# Mutating a minibinder against a DUF4375 protein

The target is a DUF4375 domain-containing protein from Lachnospiraceae.

Target sequence: MEFEQDYIMRMIKSIVSFFIKLITGKSDTVYELPSDGIYTPCDDIFARILSLANGGKINEAENLLYANVEPDSKDYLLMGLTFYSHINEYTDNFLSDHNYSRQEIQDGIIAFTKEFTIDEMNCLSLYQTLEEML

Starting binder: SLEREFAAALERDDYRAQIALFERVIASLPPEERRRAKKEFLMLLVFDPDDREAIVRFFREQEEIAARQ

The predicted pose of the binder on its target:
Amino acid sequence: MEFEQDYIMRMIKSIVSFFIKLITGKSDTVYELPSDGIYTPCDDIFARILSLANGGKINEAENLLYANVEPDSKDYLLMGLTFYSHINEYTDNFLSDHNYSRQEIQDGIIAFTKEFTIDEMNCLSLYQTLEEML
Amino acid sequence: SLEREFAAALERDDYRAQIALFERVIASLPPEERRRAKKEFLMLLVFDPDDREAIVRFFREQEEIAARQ
């Protein structure tokens, strides 16, 4: 495993933590499915995209995530950030074997967060700067 | 002062206030300094968020640059 890939993985973790802290005030918050099995539509989407991605259909999972964005929903944003955190734990080989890449995780997070109209996310210069850093 | 307001926003973990205050300082920087300042500020917030002293020092340094113009 190359040190360069470890660096990119850590960058993604930092970016996710930054956005989570921005919207919740806590960097360790994760989206979780209810233990009682009573799912909201957001829960249904999360379960579906996790199943797709774990099965190697990572691009299909990401497309489903984007197609169902609720621009004013902090829960949906947290769910999607949790999804990107999940796929960032995949190996480089698993990502590449399924027509995806670690770089696409970074690009996906930036593009996904732009879909939201939450006050905390209304910083257009921030997104432009993040893209330039990456 | 803007620095004092910024330090207070850092202490209460108010990212929205921190970004708004920094964008005000960026707007007063010479145009050629703005891109650098945005990058360095964001690097601190994303990758070194707990180094509050460094972040406040960086904010003050940008204010000083702006004041020289």
């Amino acid at each position: 495993m190359e040190f360069e890939q470890d660096y990119i993985m850590r960058m993604i973790k930092s970016i996710v933590s930054f956005f989570i802290k921005l919207i919740t005030g806590k960097s360790d918050t994760v989206y979780e499915l209810p233990s009682d099995g009573i799912y909201t539509p957001c829960d249904d989407i999360f379960a579906r995209i996790l199943s797709l991605a774990n099965g190697g259909k990572i691009n299909e999972a990401e497309n489903l995530l984007y197609a169902n964005v609720e621009p004013d929903s902090k829960d949906y944003l947290l769910m999607g950030l949790t999804f990107y955190s999940h796929i960032n734990e995949y190996t480089d080989n698993f990502l590449s074997d399924h027509n995806y890449s670690r770089q696409e995780i970074q690009d996906g997070i930036i593009a996904f967060t732009k879909e939201f109209t939450i006050d905390e996310m209304n910083c257009l210069s921030l997104y432009q700067t993040l893209e330039e850093m990456l | 002062s803007l620095e004092r307001e910024f330090a207070a926003a850092l202490e209460r973990d108010d990212y929205r206030a921190q970004i708004a205050l920094f964008e005000r300082v960026i707007a007063s920087l010479p145009p050629e300094e703005r891109r650098r300042a945005k990058k360095e500020f964001l690097m601190l917030l994303v990758f070194d968020p707990d180094d509050r002293e460094a972040i406040v020092r960086f904010f003050r340094e940008q204010e000083e640059i702006a004041a020289r113009q």

All structures and effects on binding described here are computed predictions rather than measurements.

## A8E

In the A8E mutant, predicted recognition of the target is about equal to that of the starting binder, which remains the reference, the best design so far. With either alanine or glutamate at this helix 1 position, the binder has no reliable placement on the target.

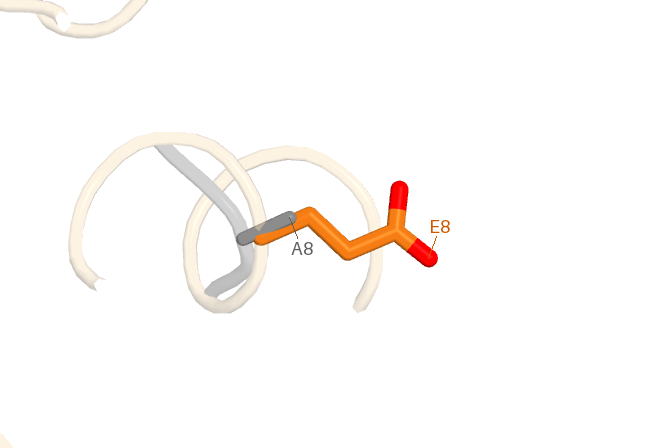
A8E, with the old binder laid onto the new pose, the old side chain gray and the new one orange; target residues, blue in close-ups, are too distant to appear. Each close-up shows one of several predicted models, with close polar atoms joined by dashes; some don't hold up in repeat predictions, and the text doesn't count them.

## K38R

If you make K38R in this binder, predicted binding goes up, and the mutant becomes the reference. The binder now takes up a defined position, with the arginine on helix 3 just grazing the target's S125 and T129. Arginine's broad guanidinium group may suit this polar spot better than lysine's amine, though such light contact explains little.

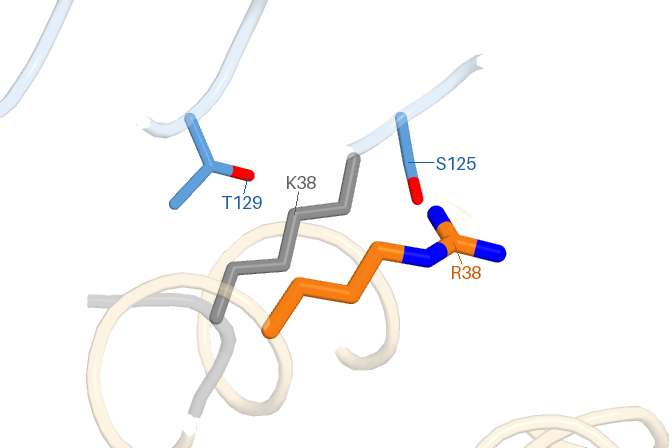
K38R beside target residues S125 and T129.

## V46I

V46I renders the binder far more potent in predicted binding and is carried forward. Both side chains sit on helix 3 against the target's S14, I15 and F18. Isoleucine's extra carbon probably fills this largely hydrophobic patch more snugly. The gain comes even though the binder's D13 stops resting against target K21.

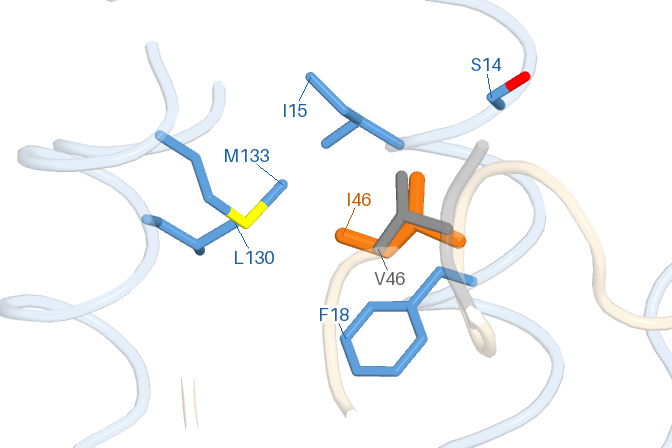
V46I among target residues S14, I15, F18, L130 and M133.

## L29F, M43R and I46V

According to the prediction, the mutant with L29F, M43R and I46V binds worse than the reference. Loop position 29 makes no lasting target contact either way, position 43 still meets target M133, and valine keeps isoleucine's partners. Binder R38 gains contact with target S125, while binder I19 and E23 let go of target L124. Undoing V46I is a plausible cause, but the mutations cannot be separated here.

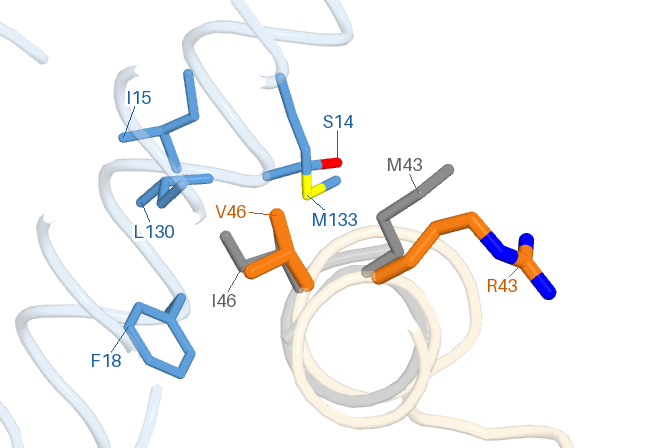
I46V and M43R with target residues S14, I15, F18 and M133.

## F47A

F47A, when placed in the reference, shifts predicted binding sharply for the worse. The phenylalanine on helix 3 lies against the target's M11, S14 and M133; with alanine, the binder's placement becomes uncertain. Flexible methionines mold well around aromatic rings, and a methyl group probably leaves too little for them to grip.

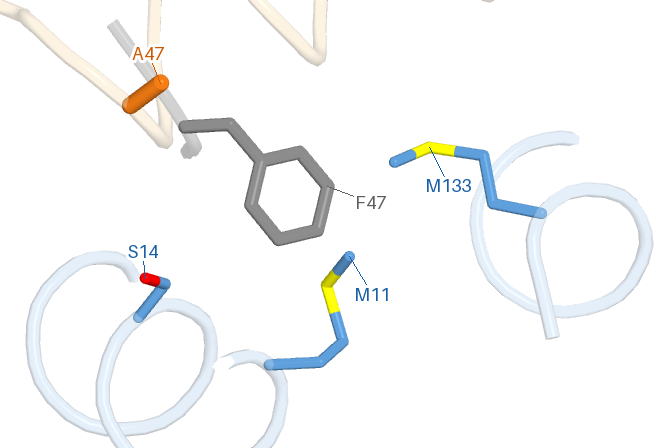
F47A with target residues M11, S14 and M133.

## R38W

With R38W, modelled binding drops steeply. In the current reference, arginine leans on target L124, whereas tryptophan touches the flanking C123 and S125. Binder I19 loses target C123 and L124, and binder E23 loses its hydrogen bond to the L124 backbone. The rigid ring seems to disturb how helix 2 meets this target loop.

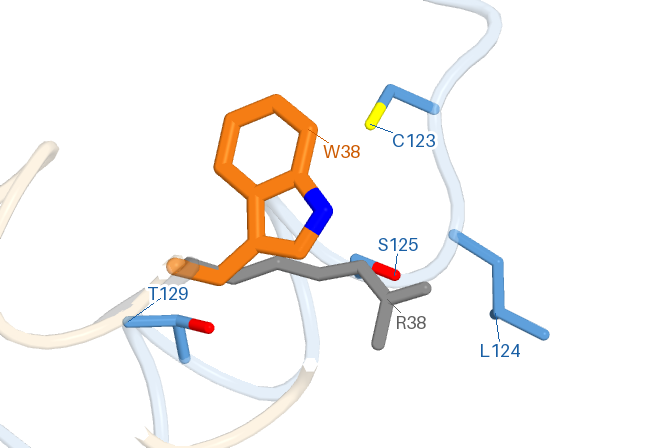
R38W beside target residues C123, L124, S125 and T129.

## S1G, K39V and M43Q

In the mutant combining S1G, K39V and M43Q, predicted recognition of the target improves, and all three enter the reference. Position 1 has no stable target contact before or after. On helix 3, lysine 39 touches target M133, while its valine replacement meets T129 and E132. Glutamine 43 keeps methionine's contact with M133, which binder I46 now reaches too. Helix 3 may be seating more closely, though no single mutation can take the credit.

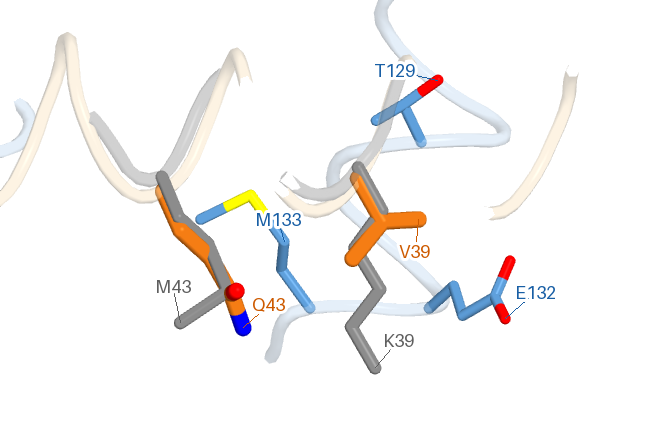
K39V and M43Q with target residues T129, E132 and M133.

## E23H, F41M and I46L

If you make E23H, F41M and I46L together, computed binding falls a long way, and no dependable bound arrangement remains. In the reference, binder E23 and F41 both touch target L124, with E23 also hydrogen bonding to its backbone, and binder I46 meets target S14, I15, F18 and M133. Losing the carboxylate, the ring or isoleucine's particular branching could each contribute.

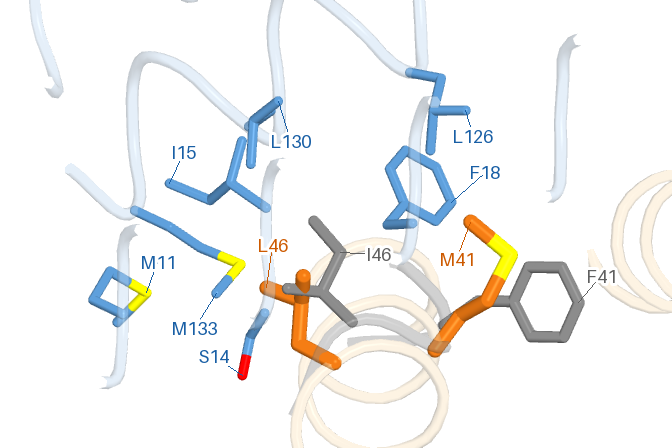
I46L and F41M with target residues including S14, I15, F18 and M133.

## Y15I, F41D and L42R

Together, Y15I, F41D and L42R render the binder far less potent in the prediction, leaving its position unresolved. The original Y15, on helix 2, covers target F18, K21 and L22, and F41 touches target L124. On helix 3, L42 nestles among target F18, L126, T129, L130 and M133. Burying two charges against such greasy surfaces is probably costly, and removing the tyrosine ring may add to it.

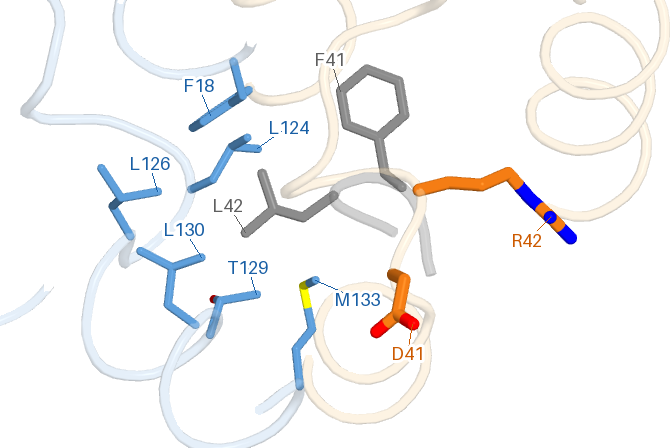
L42R and F41D, with the mutant laid onto the reference pose, near target residues F18, L124, L126, L130 and M133.

## E23D, V39I and F47L

According to the prediction, the mutant with E23D, V39I and F47L binds far worse than the reference. Aspartate, a carbon shorter than glutamate, loses both the hydrogen bond and the packing with target L124. Isoleucine 39 keeps valine's partners, and leucine 47 holds target M11 and M133 but not S14. Binder F41 and L42 also lose target L124 and F18, respectively. Shorter reach at 23 and 47 is a reasonable suspect, though neither is tested alone.

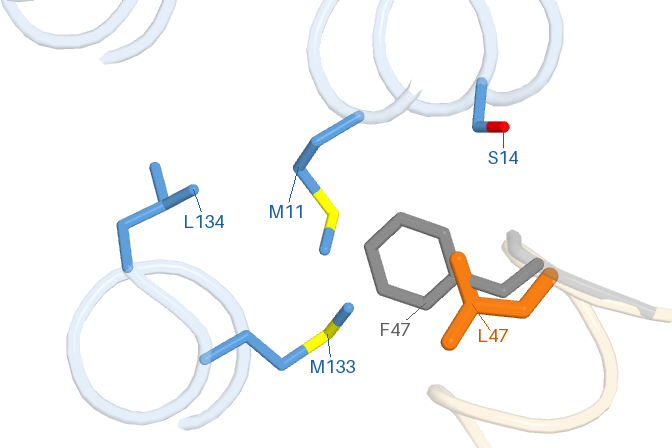
F47L with target residues M11, S14, M133 and L134.

## R38N

R38N, when placed in the reference, shifts expected binding strongly downward. Arginine lies along target L124 and S125. Asparagine still touches L124 and adds hydrogen bonds to its backbone and to target T129. However, binder D13 loses its salt bridge with target K21, and binder V39 and I46 lose target E132 and M133, respectively. The short side chain may make its bonds at the expense of the wider fit.

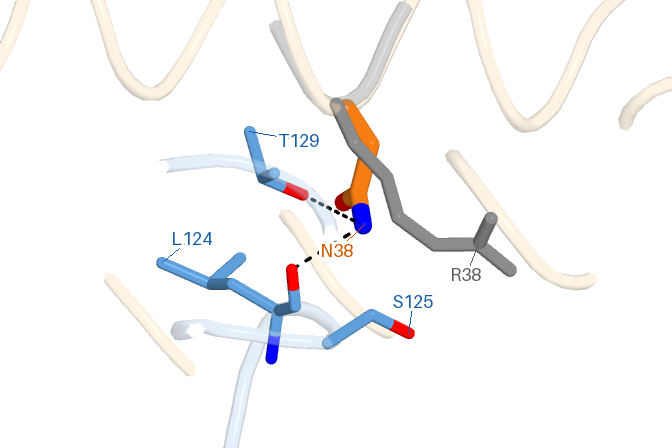
R38N beside target residues L124, S125 and T129.

## R38Y

Try R38Y, and modelled binding drops heavily. Tyrosine keeps arginine's contact with target S125 but not L124, and binder I19 and E23 come away from L124 as well. As with tryptophan, a stiff aromatic ring appears to fit poorly beside this loop.

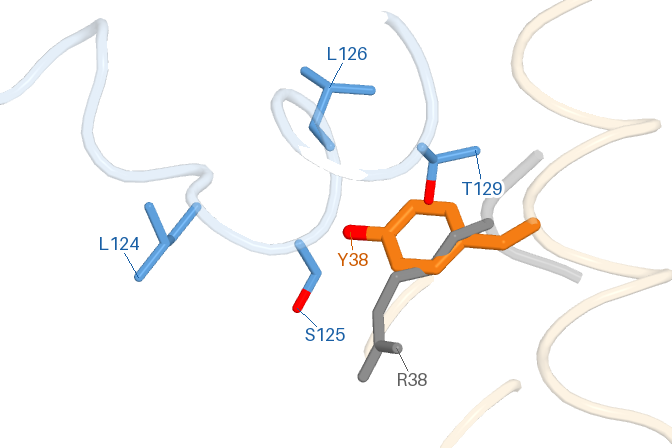
R38Y beside target residues L124, S125, L126 and T129.

## R38K

In the R38K mutant, predicted recognition is far poorer than in the reference. Lysine touches target T129 instead of L124 and S125. Binder D13 again loses its salt bridge, and binder I46 parts from target M133. Since lysine is also positive, arginine's advantage probably involves its reach and flat guanidinium group, beyond charge alone.

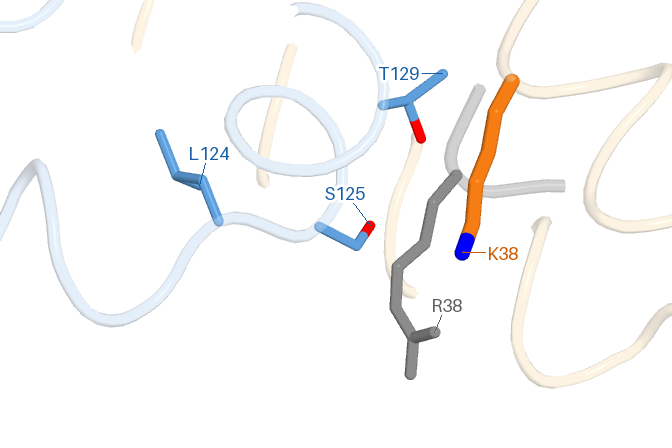
R38K beside target residues L124, S125 and T129.

## L42I

If you make L42I, predicted binding goes down sharply. Isoleucine keeps target L126, T129 and L130 but misses F18 and M133, and binder E23 and R38 both lose target L124. The two side chains are isomers, so shape is the likely issue: leucine branches farther from the backbone, which may let it bridge two target helices.

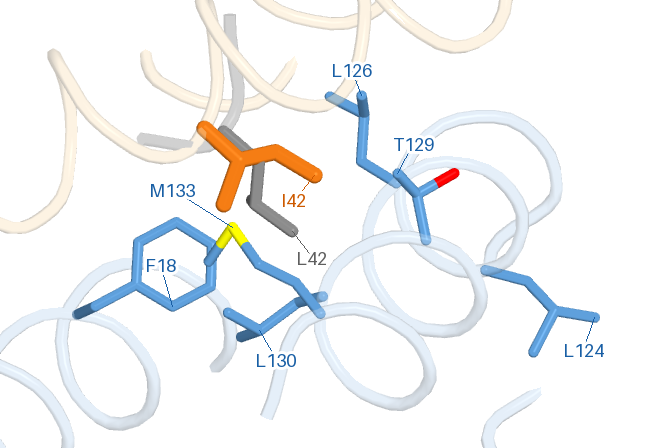
L42I among target residues F18, L126, T129, L130 and M133.

## I19W

I19W renders the binder much less potent in computed binding. Isoleucine on helix 2 rests on target C123 and L124. Tryptophan keeps C123, reaches target L126 and T129, and hydrogen bonds to S125, yet binder positions 19, 23 and 38 all lose L124. The bulky ring apparently changes how the loop is held, and the new contacts do not compensate.

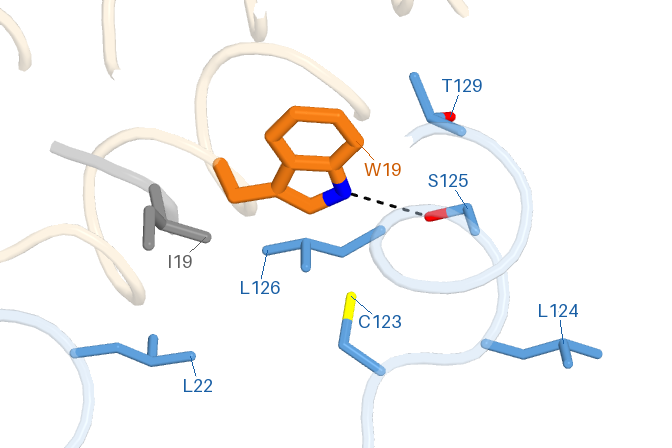
I19W with target residues C123, L124, S125, L126 and T129.

## I46N

According to the prediction, the I46N mutant binds far worse than the reference and has no clear docking position. Asparagine is not much smaller than isoleucine, but it offers a polar amide to the patch formed by target S14, I15, F18 and M133. Shedding water there, with few hydrogen bond partners available, is probably unfavorable.

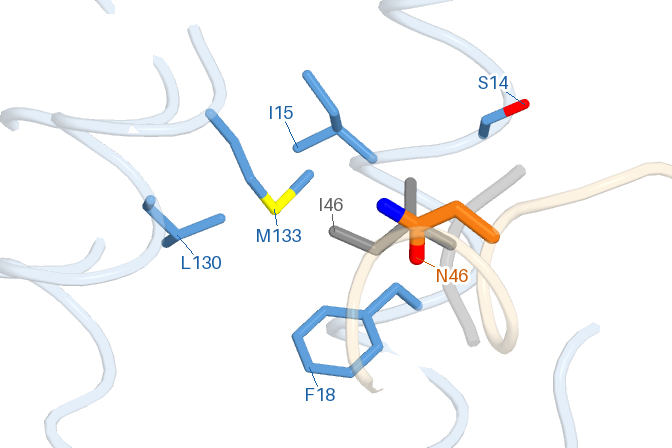
I46N, with the mutant laid onto the reference pose, among target residues S14, I15, F18, L130 and M133.

## F41W

F41W, when placed in the reference, greatly weakens predicted binding. Phenylalanine on helix 3 sits against target L124, while the tryptophan mutant cannot be placed with confidence. Both are aromatic, so the larger ring may simply lack room.

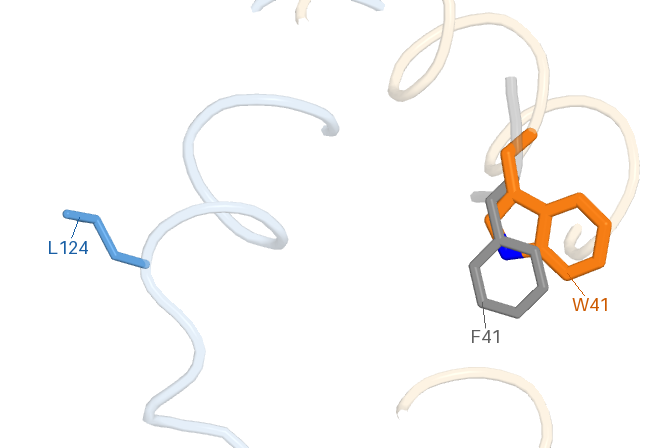
F41W beside target residue L124.

## E63F

With E63F, modelled binding drops. Neither side chain at this helix 4 position keeps contact with the target. Binder E23 loses its hydrogen bond to the target's L124 backbone and binder V39 loses target E132, but the contacts do not explain how the mutation causes this.

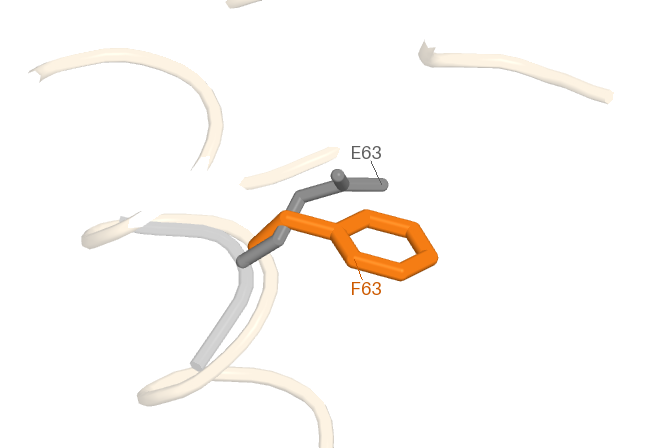
E63F, with no target residue close enough to be drawn.

## The best design and what the target wants

The best design carries S1G, K38R, K39V, M43Q and V46I. It is predicted to bind far better than the starting binder, with a confidently modelled interface.

Final binder: GLEREFAAALERDDYRAQIALFERVIASLPPEERRRARVEFLQLLIFDPDDREAIVRFFREQEEIAARQ

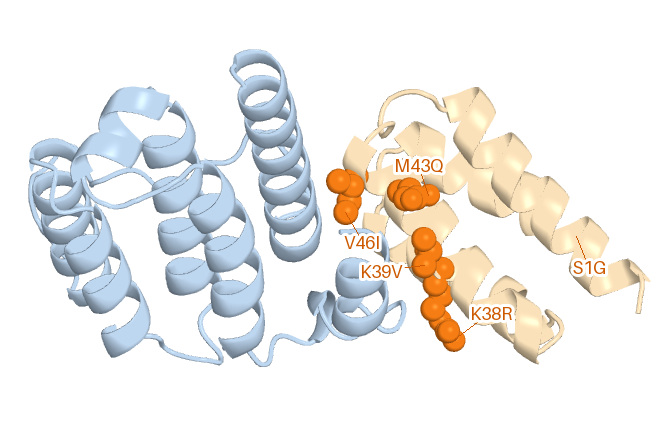
The final complex, with the target pale blue, the binder pale orange and the side chains that differ from the start as orange spheres.

The predictions favor a closely fitted hydrophobic face on binder helix 3, set against the target's M11, I15, F18, L130 and M133. That means leucine rather than isoleucine at 42, isoleucine rather than valine or asparagine at 46, and a large side chain such as phenylalanine at 47. Binder Y15 extends this face, while V39 and Q43 line it, though these are only tested in combinations.

They also favor holding the target's loop around L124 with a medium aliphatic residue at binder position 19, phenylalanine at 41 and arginine at 38. Glutamate at 23 probably helps, as its hydrogen bond to the target backbone disappears in several mutants predicted to bind less well.

The changes to avoid are bulkier rings beside that loop and polar, charged or undersized side chains at the center of the hydrophobic face. In these predictions, an extra hydrogen bond does not make up for disturbing the surrounding fit.